Sequence changes in a minibinder against a DUF3368 domain-containing protein

The target is a DUF3368 domain-containing protein from unclassified Candidatus Bathyarchaeota.

Target sequence: MIAIPDMQIMILLLKQNQLQLLRLTYDKIIIPTSYISEFSGAKLDTPLLEGWLEIFDPDFEHLMHVDQAESKTGIKLSVSEEACLALALQNKAIVLTEDRENHTVAKLLNLEIEGISQIIIRACKSNKISKETSIKLLREIHNSIAPIITSYINIEEQLVKSL

Starting binder sequence: MRRRRWAAGEVTDRIFDHMIANLEAGTPNAISKALEAIDRMTSEDGAELLKRIRARGDSPDLRRAYDAVYDAFMAAERQ

Every statement about binding here rests on computed assessments of predicted structures, so neither the structures nor the outcomes are measured.

Trial 1 makes the change F16L in the starting design, which serves as the reference until a variant improves on it. Binder Phe16, in helix 1, has no consistent contact with the target. The change is computed to be neutral and is not kept. Leu16 makes no lasting contact either, which probably explains the tolerance.

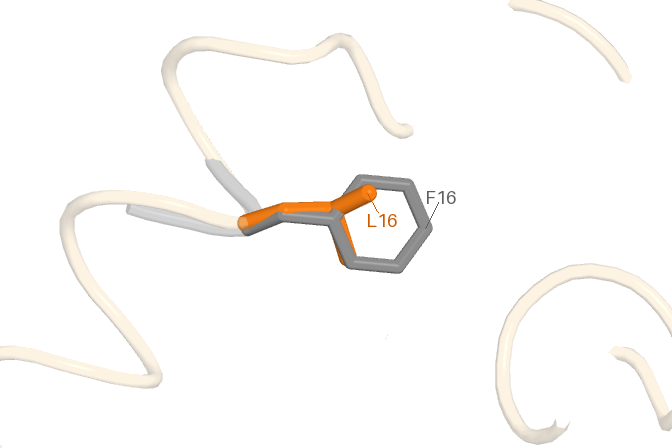
F16L, with the old side chain gray and the new one orange; target residues, otherwise blue, are too distant to be drawn. Only one of the repeated predictions is pictured each time, with dashes for its possible hydrogen bonds; the discussion ignores those that don't recur across predictions.

Trial 2 introduces N22R in helix 1, where binder Asn22 rests against target Phe60. The variant greatly underperforms in silico and is dropped. It has no reliably predicted binding mode, so the contacts cannot show why arginine fares poorly in this sequence.

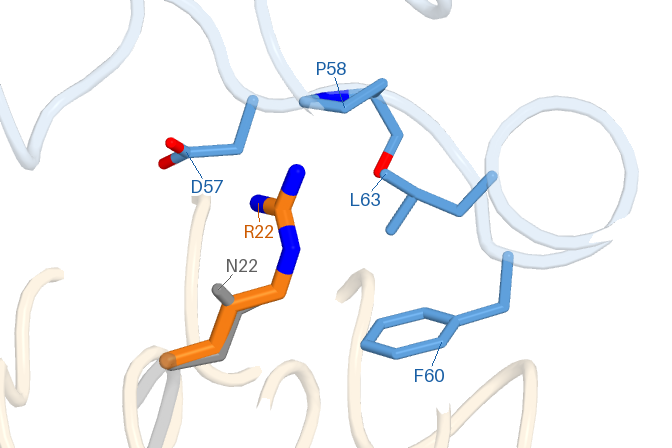
N22R laid onto the reference pose, with target Asp57, Pro58, Phe60 and Leu63.

In trial 3, D17E lengthens binder Asp17, a helix 1 residue with no stable target partner. The change is computed to be favorable, and the variant becomes the reference. Glu17 reaches target Val79, plausibly because its extra methylene extends the nonpolar part of the side chain. Binder Arg14 also comes near the similarly charged target Lys76.

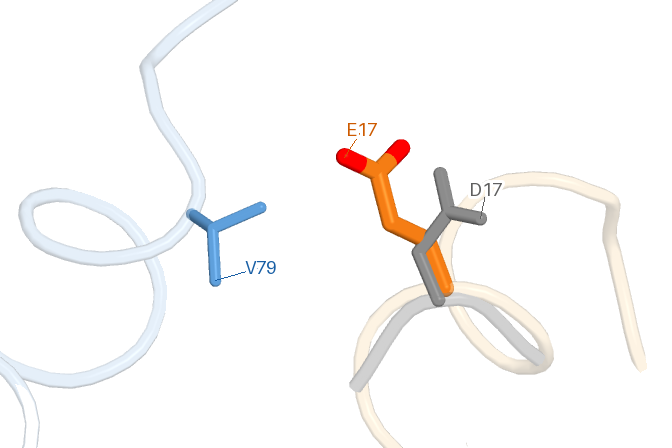
D17E beside target Val79.

Trial 4 combines A7K, N22R, K33M and A34V. On the binder, loop residue Ala7 has no regular contact and Asn22 meets target Phe60; in helix 2, Lys33 lies along target residues Phe56 through Phe60, and Ala34 only grazes Phe60. This variant outperforms the reference in silico, and all four changes are carried forward.

Binder Arg22 now contacts target Asp57 and Phe60 and hydrogen-bonds to the Pro58 backbone, while binder Val34 sits against Phe60. Binder Met33 retains only target Asp59, and Lys7 remains free. Elsewhere, binder Trp6 shifts from target Phe60 to Glu61, and binder Ile15 and Asn29 lose target Phe60 and Phe56, respectively. A better fit around Phe60 may contribute, but no single change can be credited. The contrast with trial 2 suggests that the effect of Arg22 depends on the surrounding sequence.

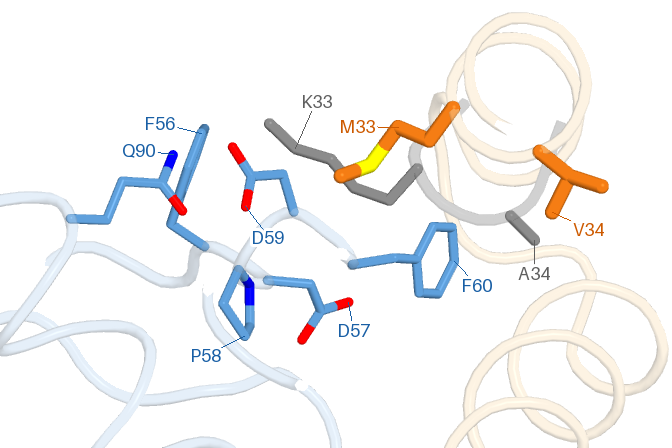
K33M and A34V with target Phe56, Asp57, Pro58, Asp59, Phe60 and Gln90.

Trial 5 applies W6Y, E10P, R14Y and R40E. Binder loop residues Trp6 and Glu10 lie against target Met64, and Trp6 also meets Glu61. Binder Arg14, in helix 1, forms a salt bridge with target Glu82 and a hydrogen bond to the Leu77 backbone; binder Arg40, in helix 2, pairs with target Glu61. The set is computed to be strongly unfavorable and is discarded. No dependable complex emerges. Removing both arginines from acidic partners is a likely cause, though the loop changes may also matter.

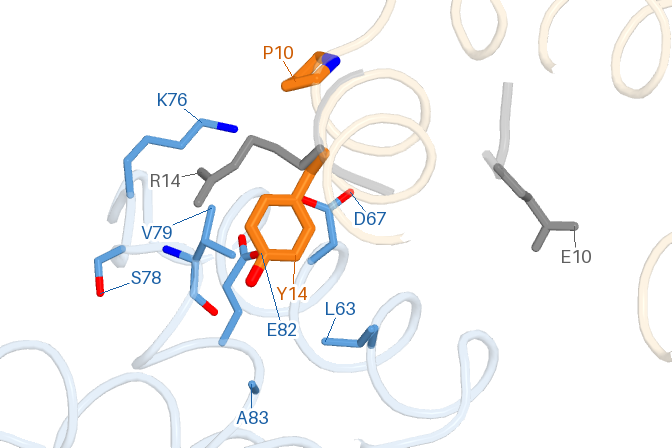
R14Y and E10P laid onto the reference pose, with target residues including Asp67, Lys76, Val79 and Glu82.

Trial 6 groups E10R, H18F, M33I and R40K. Binder His18, in helix 1, contacts target Phe60, Leu63 and Val79 and hydrogen-bonds to Glu82. Binder Glu10, Met33 and Arg40 engage target Met64, Asp59 and Glu61, respectively. In silico, the variant underperforms by a wide margin and is not retained. Its placement on the target is uncertain. Phenylalanine cannot supply the histidine's hydrogen bond, but that possible cost is inseparable from the other changes.

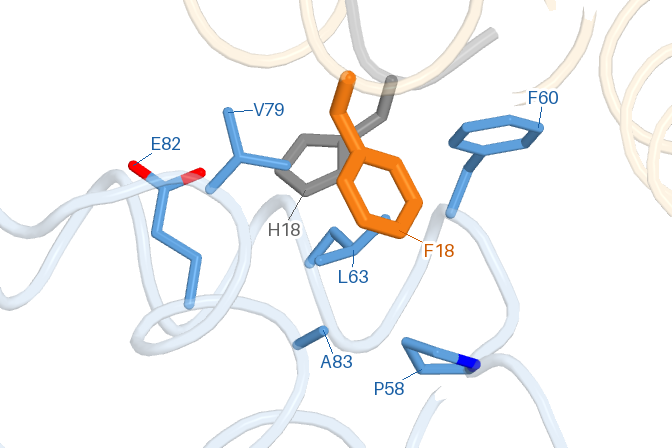
H18F among target Pro58, Phe60, Leu63, Val79, Glu82 and Ala83.

In trial 7, F73Y adds a hydroxyl to binder Phe73, which sits in helix 4 without a persistent target contact. The computed effect is neutral, and the reference stands. Tyr73 also finds no partner, so the hydroxyl apparently adds nothing to the interface.

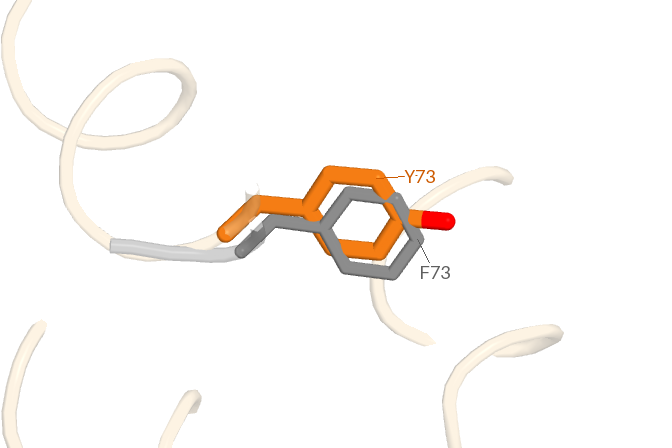
F73Y, with no target residue near enough to draw.

Trial 8, E77Q, removes the charge of binder Glu77, another helix 4 residue outside the interface. The variant performs on a par with the reference in silico and is not adopted. Gln77 likewise stays clear of the target, suggesting that this charge matters little.

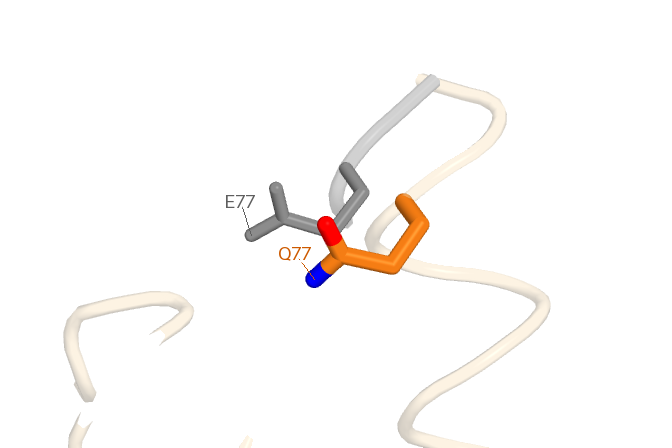
E77Q, with no target residue in drawing range.

Trial 9 places A21L in helix 1, where binder Ala21 makes no sustained contact. The variant outperforms the reference in silico and replaces it. Leu21 lies against target Val79; binder Arg22 adds packing against target Pro58, while binder His18 loses target Phe60. The longer aliphatic side chain probably helps by covering nonpolar surface that alanine cannot reach.

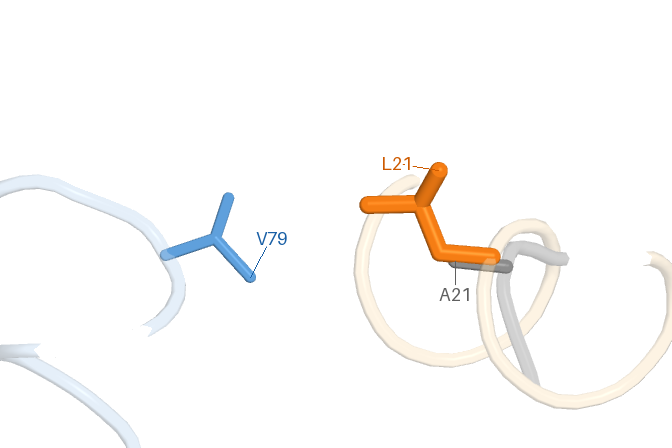
A21L next to target Val79.

Trial 10 tests T27A at binder Thr27, a loop residue that contacts target Thr33 in the reference. The change is computed to be neutral, and threonine stays. Ala27 only brushes target Thr33 and Asp57, and binder Val11 takes over from Glu10 against target Met64. The contact between the two threonines seems to contribute little.

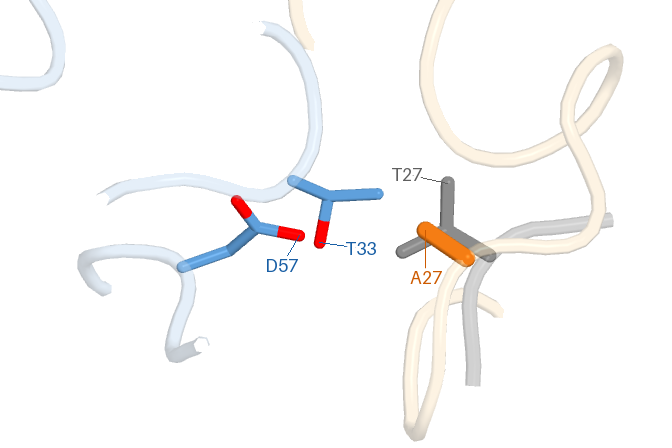
T27A with target Thr33 and Asp57.

In trial 11, R22Q replaces binder Arg22, which touches target Asp57, Pro58 and Phe60 and hydrogen-bonds to the Pro58 backbone. Performance in silico is essentially unchanged, so the reference keeps arginine. Gln22 gives up the packing against Pro58 but preserves the other contacts, including the hydrogen bond. A long hydrogen-bond donor therefore appears sufficient in this background, even without a charge.

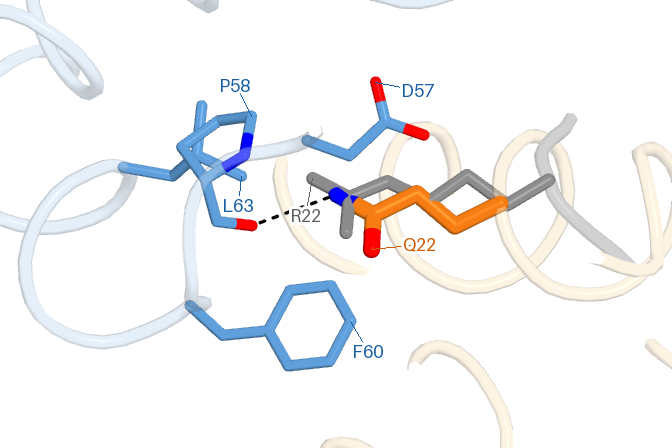
R22Q with target Asp57, Pro58, Phe60 and Leu63.

Trial 12, L21V, shortens binder Leu21 where it meets target Val79. This change is computed to be unfavorable, and leucine is retained. Val21 has no regular target contact. Together with the alanine comparison, this suggests that the position needs reach as well as hydrophobicity.

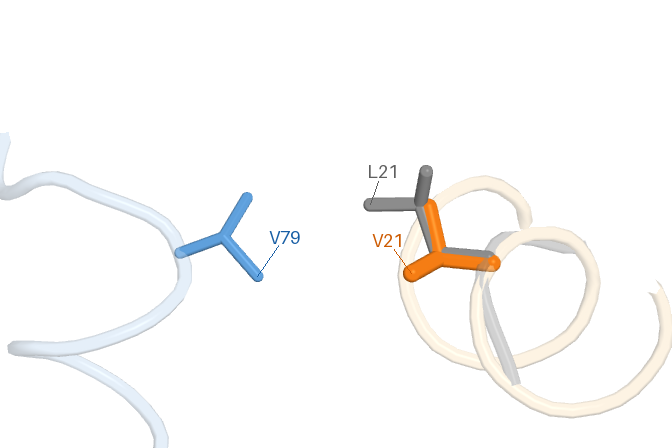
L21V beside target Val79.

Trial 13 makes M19V in helix 1, where binder Met19 lies against target Phe60. The variant underperforms severely in silico and is set aside. No trustworthy binding geometry is predicted. Valine is shorter, branched near the backbone and less suited to a helix, so it may both miss the aromatic ring and disturb the binder locally.

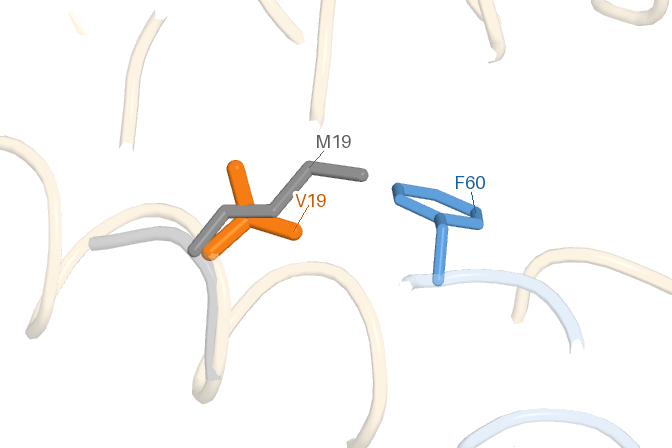
M19V with target Phe60.

Trial 14 introduces E17P at binder Glu17, which by now only skims target Val79. The change is computed to be highly unfavorable and is rejected. Pro17 skims Val79 too, but binder Trp6 loses target Glu61 and Met64, and binder Thr12 loses its hydrogen bond to target Asp67. Binder Arg14 gains a salt bridge to Asp67, and binder Ala37 meets target Phe60. Lacking a backbone amide hydrogen, proline probably distorts helix 1 and displaces the preceding loop.

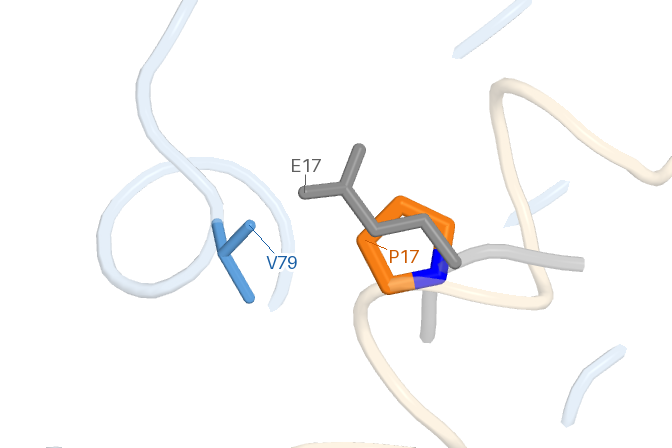
E17P near target Val79.

In trial 15, M19L puts leucine in place of binder Met19, which contacts target Phe60. The variant greatly underperforms in silico, and methionine remains. Leu19 makes only marginal contact with Phe60. Binder Trp6 trades target Glu61 for Phe60 and Gln68, binder Glu10 leaves target Met64 to hydrogen-bond with Gln68, and binder Arg14 loses its bond to the target Leu77 backbone. Since valine also fares badly, the site seems to require methionine's long, flexible, unbranched shape.

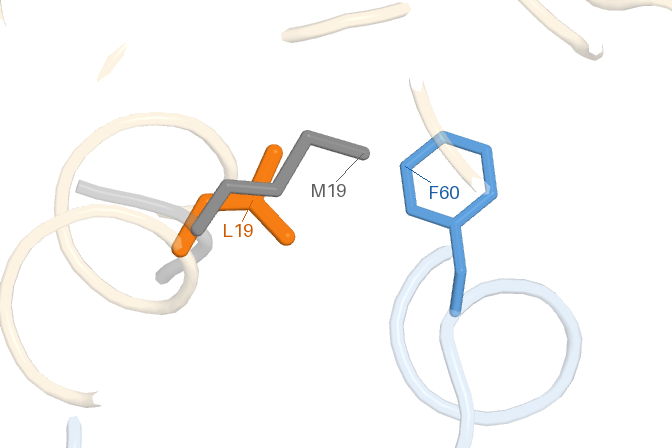
M19L with target Phe60.

Trial 16 combines R3E, R14N, M19L and V34N. Binder Arg3 is a loop residue with no fixed partner, while Arg14 engages target Leu77, Val79 and Glu82, close to Lys76. Binder Met19 and Val34 both contact target Phe60. Computed to be strongly unfavorable, the combination is dropped. The binder cannot be placed with confidence. M19L is already costly alone, and removing the Arg14 charge and putting a polar residue beside Phe60 may add to the damage.

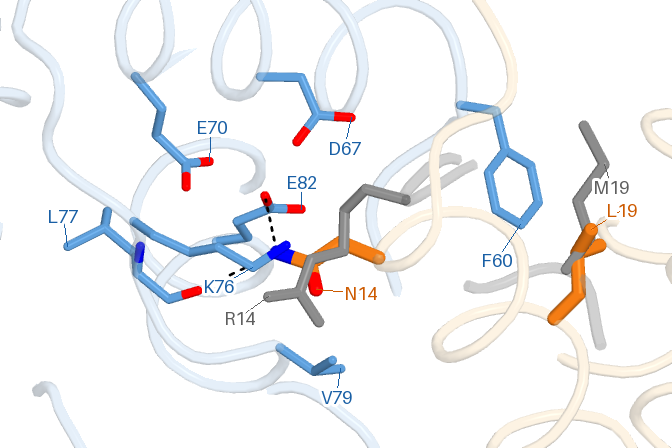
R14N and M19L with target residues including Phe60, Leu77, Val79 and Glu82.

Trial 17 makes R3K at binder Arg3, which has no lasting target contact. The result is neutral in silico, leaving the reference as it is. Lys3 is equally unengaged, as might be expected for a conservative exchange outside the interface.

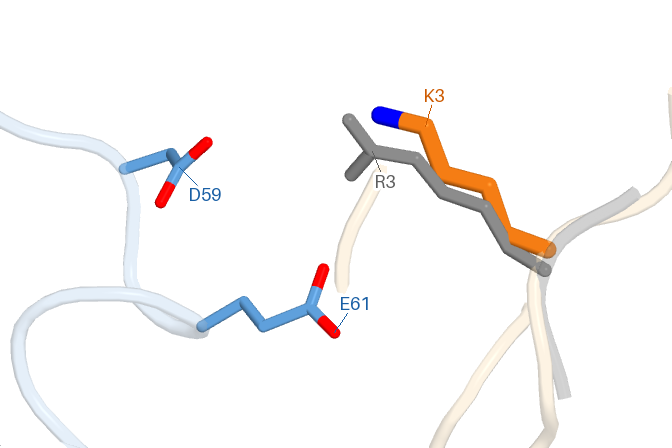
R3K with target Asp59 and Glu61.

The best design is the trial 9 variant, which carries A7K, D17E, A21L, N22R, K33M and A34V. It far outperforms the starting design in silico, and its interface is predicted with confidence.

Final binder sequence: MRRRRWKAGEVTDRIFEHMILRLEAGTPNAISMVLEAIDRMTSEDGAELLKRIRARGDSPDLRRAYDAVYDAFMAAERQ

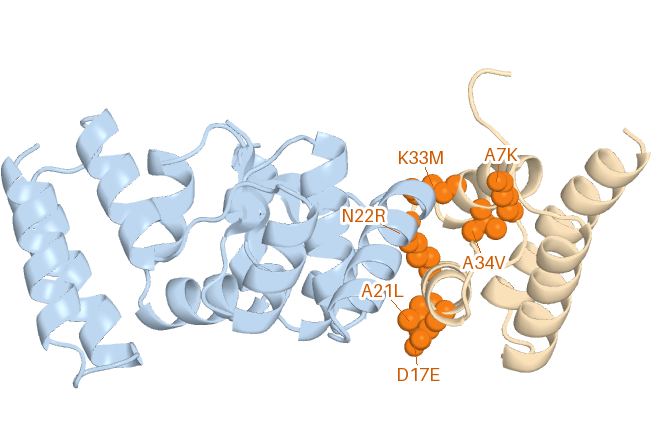
The whole final complex, with the target pale blue, the binder pale orange and side chains that differ from the start as orange spheres.

The predictions favor a binder that covers the target's nonpolar Phe60, Leu63, Met64 and Val79, chiefly with helix 1. Binder Ile15, Met19, Arg22 and Val34 surround Phe60, with methionine preferred at position 19 and either arginine or glutamine at 22 donating a hydrogen bond to the target Pro58 backbone. Near target Val79, longer binder side chains are favored: leucine at 21 and glutamate at 17. The favored designs also keep polar links from binder Arg14 and His18 to target Glu82, binder Thr12 to target Asp67, and binder Arg40 to target Glu61, along with binder Trp6 against target Met64, although none of these is tested alone.

Binder positions 3, 16, 27, 73 and 77 tolerate the single changes tried, without predicted gain. The predictions argue against proline within helix 1, valine or leucine at 19, short side chains at 21, and combinations that strip away the partners of the target's acidic residues. They support arginine at 22 only together with the other retained changes, since it is strongly disfavored alone in the starting sequence.